Client: This site on a GAF domain-containing protein mixes an exposed strand, greasy side chains and charges of both signs. How does a nanobody satisfy them all?

The target: MMHDYQAMIDQLRESLNVDFIGLAMPSDLILQTDIHWRYVSGETNERYKKIELKKGKGVAGIVIKTGRDWIELDIESSSLQTHLFDFPIIRFEKLTNFIAVPLWKYNKVAAVLLIGNRSKRPFTLTMHEQLKTSIEQGLGAFYRKDVINSVKA

The starting nanobody: QVQLVESGGGLVQAGGSLRLSCAASERIDDFQVMGWFRQAPGKEREFVAAIRIVLDITDYADSVKGRFTISRDNNKNTISLQMNSLKPEDTAVYYCAAQDDLRYPYREEYYDHWGQGTQVTVSS

Predicted starting complex, target first:
């Protein structure tokens, strides 16, 4: 089954009314590395194509490593703004906030969906819930996993 | 159940120093963010400092920048807050807190686990 991920994220960007959406995927699913932004919507240039991340690096690499949502409401007011060299998608697309969430396949994080705005345009108060509702049934071949149980024994 | 226990509070004269510690019942590496909040009588609880564990990046409220330092000690399974050049306006109950997810560290509603608090009183 072939999925039109570009059409899916274009529609999602419209419905969520955000400036940018990116969908990153590792080329090596076993090691969850060689991560690229495979599809983008609302991009301002093509520099995202040159981004290559390892697990644990960049926004997508961190989300793949942690398997957890990452929410930044105001990058400029946080210490993250002094580390933007480590986060090329933020720098290249000039994002001032973002929400990034993992997507699953074969019981592994297999994609990262990022939404973000520019020029200090804030998210709505319910944006994170709206995003989760929009992808509740998954996105193409990827699914949302219920909270991963990380409790000890 | 996650438990966070603060220690190190007390009475100190203005210009002095205190070091707060927060012991966690789980490994520090199991959290994405750990930090400190404080609440003075009659005021809203406010952000003081946080460390994004996986990024090893620290954040500070403007009112404490340059005077307070957050740090972690994996050997003791604690985080600490070194408070220097204390002022009477630093008087508050200080709370240790932790997030399971990597969320914006300045919003208290994003923290999943909280300690009971420790009193810091700065006399002038």

Consultant: Its CDR3 pairs backbone to backbone with the strand, while CDR2 covers neighbouring helices. All structures and outcomes here are computed predictions, unverified by measurement. Numbering is sequential along each chain, and edits are always to the binder.

Client: Take glutamine in place of Arg52, arginine in place of Asp59 and serine in place of Asp100. Does this design bind more tightly than the start, our incumbent?

Consultant: No; predicted binding is far weaker, with no reliable pose. In the incumbent's CDR2, Arg52 forms a salt bridge with target Glu72, and both it and Asp59 hydrogen-bond to target Ser79. Disturbing that polar network may be the cost, but no edit is isolated.

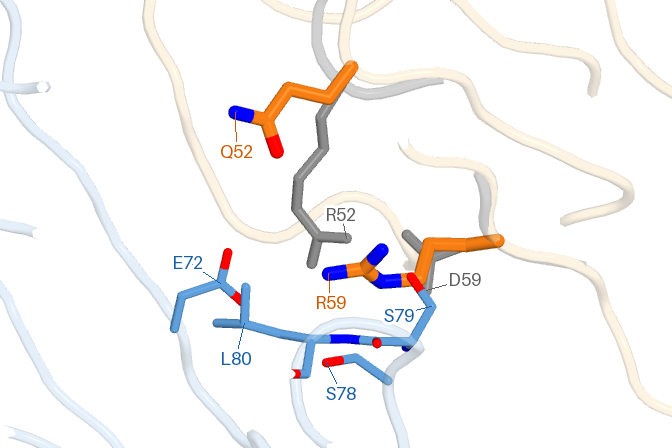
Arginine in place of Asp59 and glutamine in place of Arg52, overlaid on the earlier pose near target Glu72 and Ser79, with old side chains gray, new ones orange and target residues blue. The close-ups each come from a single predicted structure, whose polar contacts are dashed; the text counts only contacts that most of the models share.

Client: Describe binding with tyrosine in place of Arg27, threonine in place of Asp100 and lysine in place of Tyr104.

Consultant: It is predicted to be far weaker, and placement is uncertain. Of these binder residues, only Tyr104 is substantially engaged, lying along target Glu72, Leu73 and Asp74. A flexible, charged lysine probably substitutes poorly for its ring.

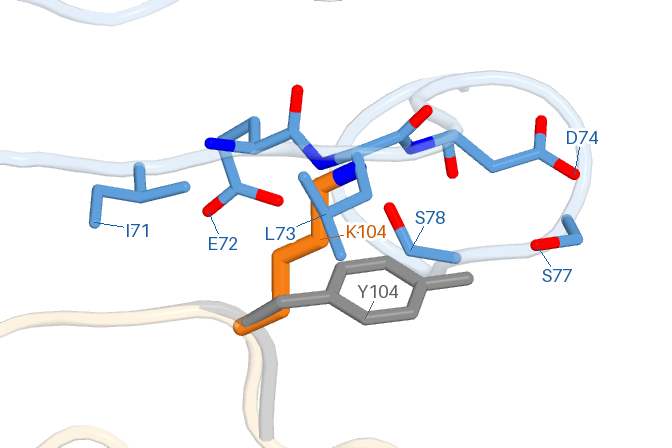
Lysine in place of Tyr104, overlaid on the earlier pose beside target Ile71 through Asp74.

Client: Do leucine in place of Val54 and serine in place of Asp101 tighten or loosen the complex?

Consultant: They loosen the modelled complex. Binder Val54 nestles against target Ile62, Lys65 and Thr66, which leucine only grazes despite its length. Serine gives up the salt bridge from binder Asp101 to target Arg68. Either loss could matter.

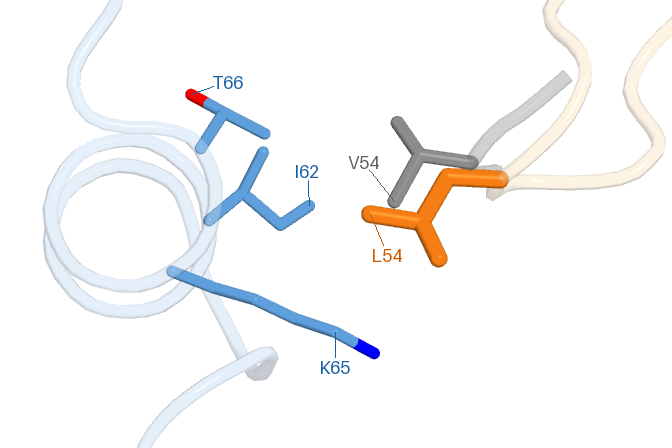
Leucine in place of Val54, beside target Ile62, Lys65 and Thr66.

Client: What does aspartate in place of Tyr106 do to the strength of the complex?

Consultant: It greatly weakens the predicted complex, leaving no dependable pose. This CDR3 tyrosine rests on target Ser78 and hydrogen-bonds to the backbone of target Ser77. A short carboxylate presumably offers neither the reach nor the surface.

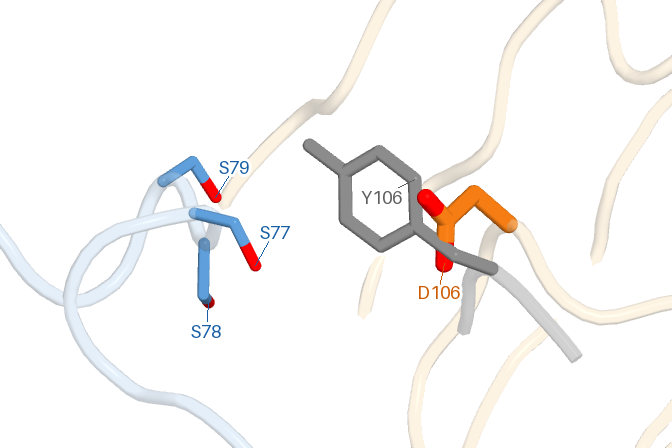
Aspartate in place of Tyr106, near target Ser77, Ser78 and Ser79.

Client: Will leucine in place of Asp100, aspartate in place of Glu109 and aspartate in place of Tyr110 let the binder engage more strongly?

Consultant: No, about as strongly, by prediction. Binder positions 100 and 109 are peripheral before and after. Binder Tyr110's packing against target Leu73 goes, as does binder Tyr104's backbone pairing with target Ile71; the contacts don't explain why that is tolerated. The start remains the incumbent.

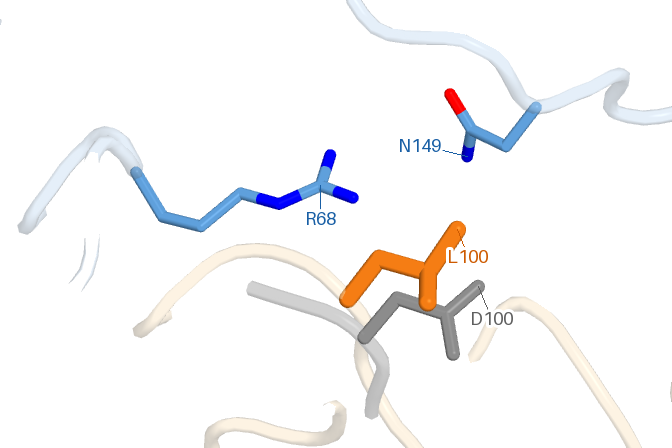
Leucine in place of Asp100, near target Arg68 and Asn149.

Client: With leucine in place of Ile57, does the design bind more tightly?

Consultant: Yes, it is predicted to, and it becomes the incumbent. Both side chains lean on target His83, and binder Thr58 loses a backbone hydrogen bond to target Ser79. Leucine's branching may suit this helix better, though the contacts show no clear reason.

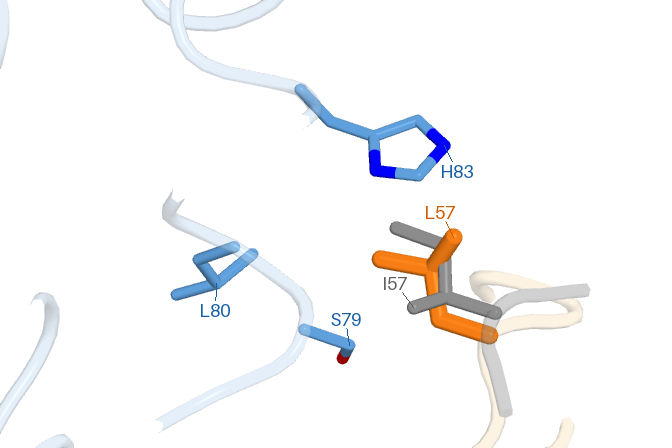
Leucine in place of Ile57, beside target Ser79, Leu80 and His83.

Client: How does binding compare with valine in place of Leu57, leucine in place of Tyr104 and isoleucine in place of Asp112?

Consultant: It is computed to be far weaker, without a settled pose. Binder Asp112 has no steady contact to lose. Valine shortens the side chain facing target His83, while leucine removes the ring and the hydroxyl near target Ser77, so those edits are likelier causes.

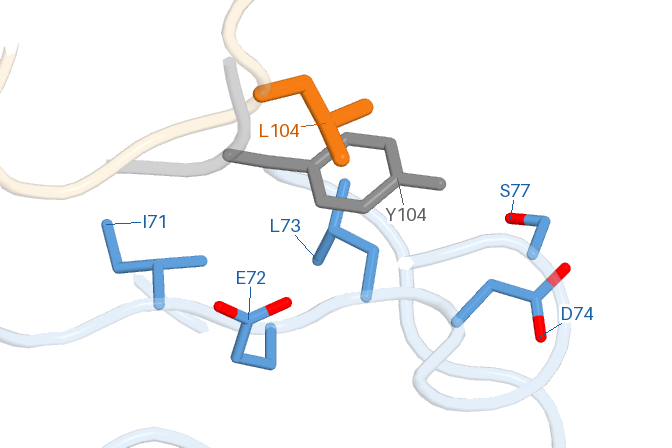
Leucine in place of Tyr104, beside target Ile71 through Asp74 and Ser77.

Client: Do tyrosine in place of Asp101 and serine in place of Arg107 tighten or loosen the complex?

Consultant: They loosen it greatly in the model, and no trustworthy arrangement emerges. They remove both the carboxylate paired with target Arg68 and the long side chain lying against target Leu73. Their effects can't be separated here.

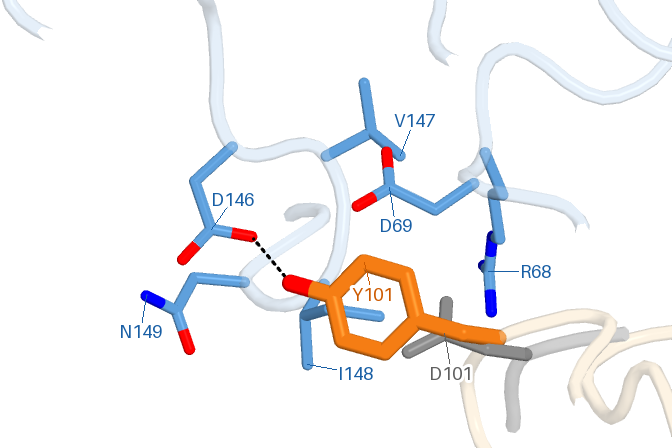
Tyrosine in place of Asp101, near target Arg68, Asp69 and Asn149.

Client: What do tryptophan in place of Tyr104 and proline in place of His113 do to the complex?

Consultant: They strengthen the predicted complex, and both carry forward. Tryptophan keeps the backbone pairing with target Ile71 and spreads onto target Ser78, giving up the hydrogen bond to target Ser77. Binder position 113 makes no steady contact. Meanwhile, target Arg68 switches its salt bridge from binder Asp101 to Asp100.

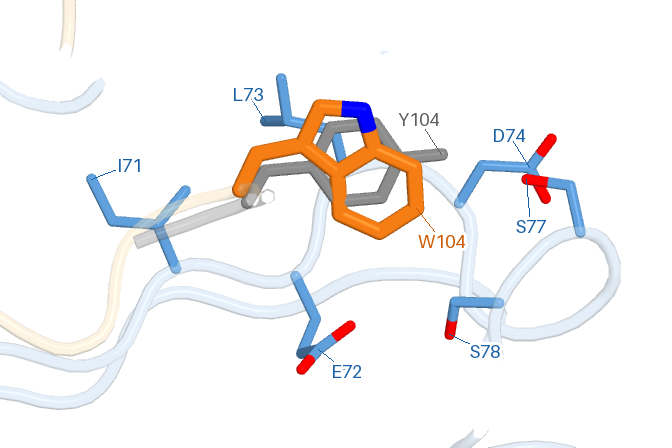
Tryptophan in place of Tyr104, along target Ile71 through Asp74, Ser77 and Ser78.

Client: Will tyrosine in place of Trp104, keeping the proline, let the binder engage more strongly?

Consultant: No, less strongly, by prediction. The hydrogen bond to target Ser77 returns, but packing against target Ser78 and binder Asp100's salt bridge disappear. This isolates a benefit from tryptophan, plausibly because its broader ring covers more of the target loop.

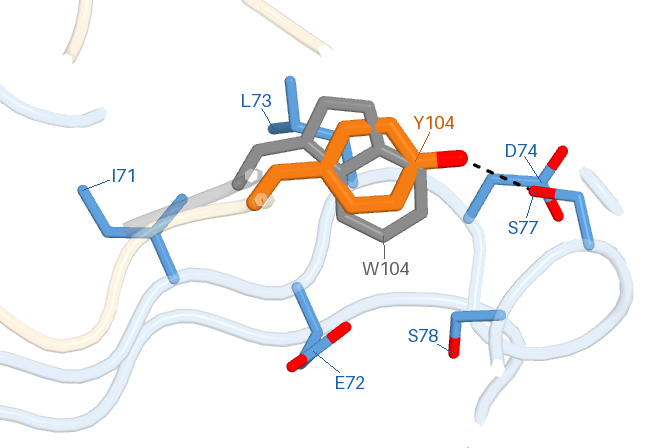
Tyrosine in place of Trp104, near target Glu72, Ser77 and Ser78.

Client: With histidine in place of Asp101, isoleucine in place of Trp104 and valine in place of Arg107, is binding tighter?

Consultant: No; expected binding is far weaker, and the pose is unresolved. The original residues meet target Asp69, the stretch from Ile71 to Asp74, and Ser78. Losing the broad ring is a plausible cause, though the other edits may contribute.

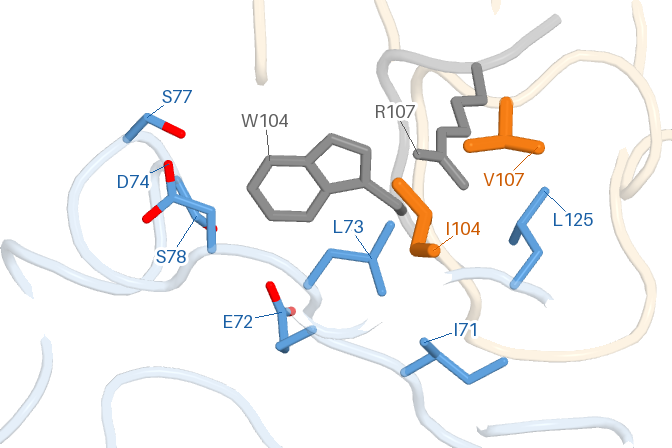
Isoleucine in place of Trp104 and valine in place of Arg107, near target Ile71, Leu73 and Leu125.

Client: Describe binding with glycine in place of Gln32.

Consultant: It is predicted to match the incumbent, which stays. This CDR1 glutamine touches target Thr66 and Arg68, whereas glycine hardly reaches the latter. Binder Asp100 loses its salt bridge, but new contacts, including a backbone hydrogen bond from binder Asp30 to target Arg68, may compensate.

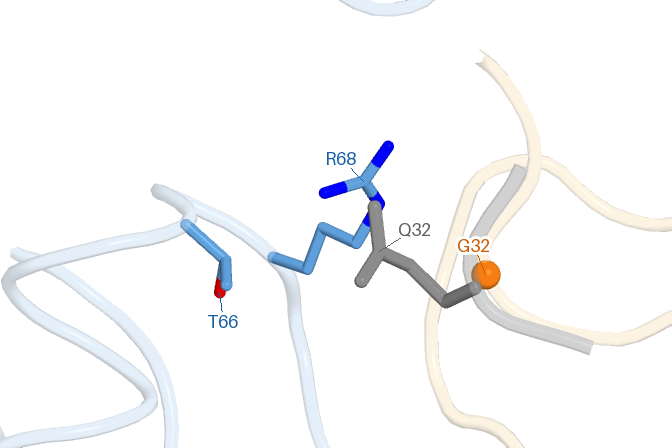
Glycine in place of Gln32, beside target Thr66 and Arg68.

Client: Do glutamine in place of Leu55, phenylalanine in place of Leu57 and arginine in place of Glu109 tighten or loosen the complex?

Consultant: They loosen the modelled complex greatly. Glutamine still sits against target Ile62 and Trp70, but a polar amide probably suits that greasy patch poorly. Phenylalanine reaches target Phe87, and arginine skims target Leu125. Binder Trp104 loses its backbone pairing with target Ile71, suggesting a wider disturbance.

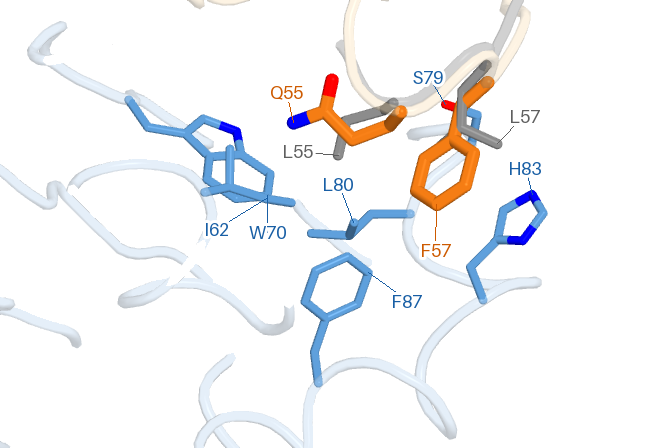
Phenylalanine in place of Leu57 and glutamine in place of Leu55, near target Ile62, Trp70, His83 and Phe87.

Client: What does tyrosine in place of Asp101 do on its own?

Consultant: It sharply weakens predicted binding, and no convincing pose remains. In this incumbent, the aspartate hydrogen-bonds to the backbone of target Asp69 and has no salt bridge. Charge pairing alone therefore seems insufficient to explain the loss; a bulky ring may fit badly where CDR3 meets the strand.

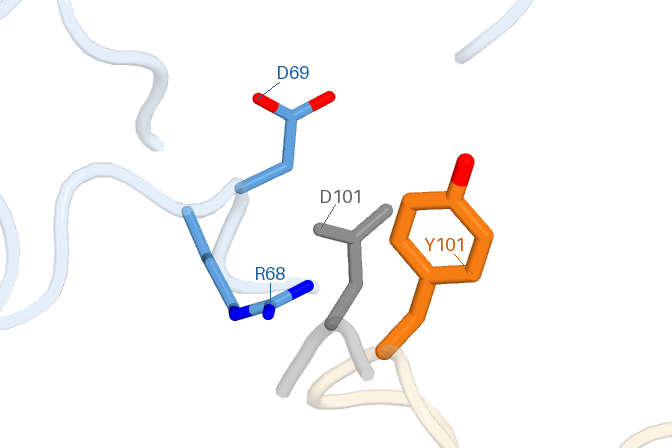
Tyrosine in place of Asp101, beside target Arg68 and Asp69.

Client: Will glycine in place of Gln32 with isoleucine in place of Leu55 give stronger engagement?

Consultant: No, computed binding is about the same, so neither is kept. Isoleucine preserves the packing against target Ile62 and Trp70. Since glycine alone is also neutral, that patch appears to accept either aliphatic isomer.

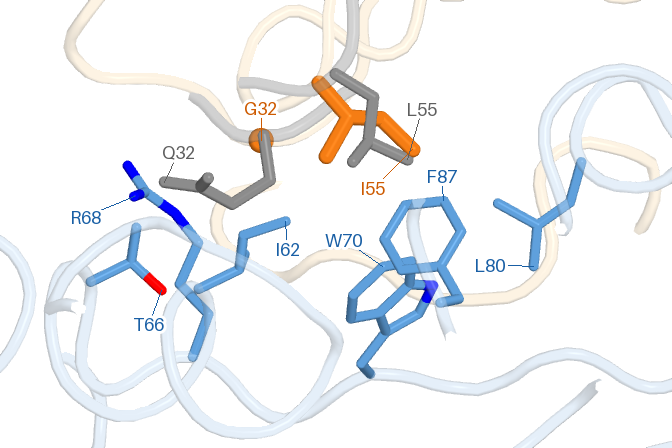
Isoleucine in place of Leu55 and glycine in place of Gln32, near target Ile62, Thr66, Arg68 and Trp70.

Client: With lysine in place of Arg52, serine in place of Asp100 and tryptophan in place of Tyr111, is binding tighter?

Consultant: Yes, predicted binding is tighter, and this design becomes the incumbent. Lysine gives up the salt bridge to target Glu72 and hydrogen-bonds to target Ser79. Serine keeps a backbone hydrogen bond to target Arg68, whose salt bridge returns to binder Asp101. Binder Trp104 trades some packing for backbone pairing with target Leu73, and binder Arg103 gains a hydrogen bond to target His128. The new tryptophan makes no steady contact. CDR3 may sit better along the strand, but no single edit earns the credit.

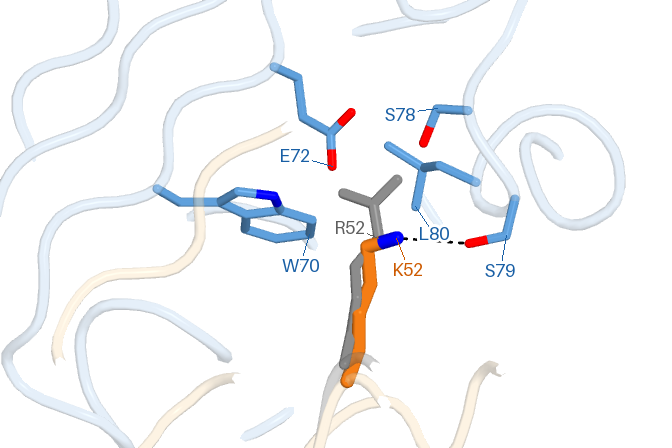
Lysine in place of Arg52, near target Glu72, Ser78 and Ser79.

Client: Describe binding with tryptophan in place of Leu102 and methionine in place of Pro105.

Consultant: It is predicted to be far weaker, with no reliable placement. Binder Leu102 pairs its backbone with target Asp69 and Ile71 while resting against Trp70, and binder Pro105 touches target Leu73. Extra bulk could disrupt the pairing, and losing proline could relax the loop.

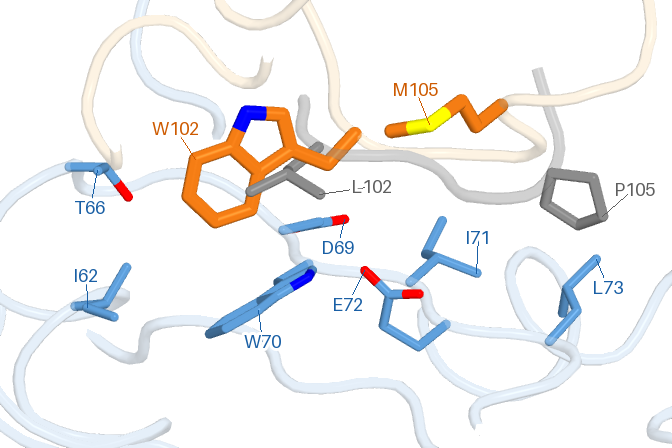
Tryptophan in place of Leu102 and methionine in place of Pro105, along target Asp69 through Leu73.

Client: Which design is best overall?

Consultant: The incumbent carrying Lys52, Leu57, Ser100, Trp104, Trp111 and Pro113, which is predicted to bind far better than the start.

Its sequence: QVQLVESGGGLVQAGGSLRLSCAASERIDDFQVMGWFRQAPGKEREFVAAIKIVLDLTDYADSVKGRFTISRDNNKNTISLQMNSLKPEDTAVYYCAAQSDLRWPYREEYWDPWGQGTQVTVSS

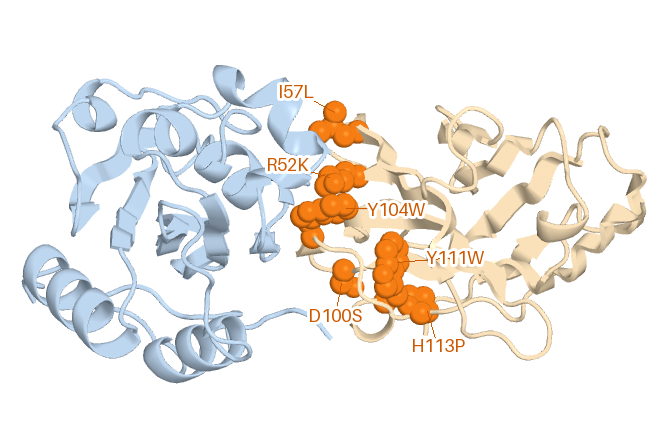
The whole final complex, with the target pale blue, the binder pale orange and side chains that differ from the start as orange spheres.

Client: So what does this target want from a binder?

Consultant: The predictions favor a CDR3 that pairs its backbone with target Asp69, Ile71 and Leu73 through binder positions 102 and 104. They prefer tryptophan to tyrosine at 104, and retain leucine at 102, aspartate at 101 facing target Arg68, proline at 105 and tyrosine at 106.

In CDR2, they favor aliphatic side chains: valine at 54, leucine or isoleucine at 55 against target Ile62 and Trp70, and leucine at 57 against target His83. Binder Lys52 and Asp59 supply polar partners for target Ser79, while the salt bridge to target Glu72 appears dispensable. Binder positions 32, 100, 109 and 110 tolerate some change.

The predictions argue most directly against tyrosine at binder position 101 and aspartate at 106. A nonaromatic residue at 104, glutamine at 55, arginine at 59 and tryptophan at 102 also look worth avoiding, though each appears only alongside other edits.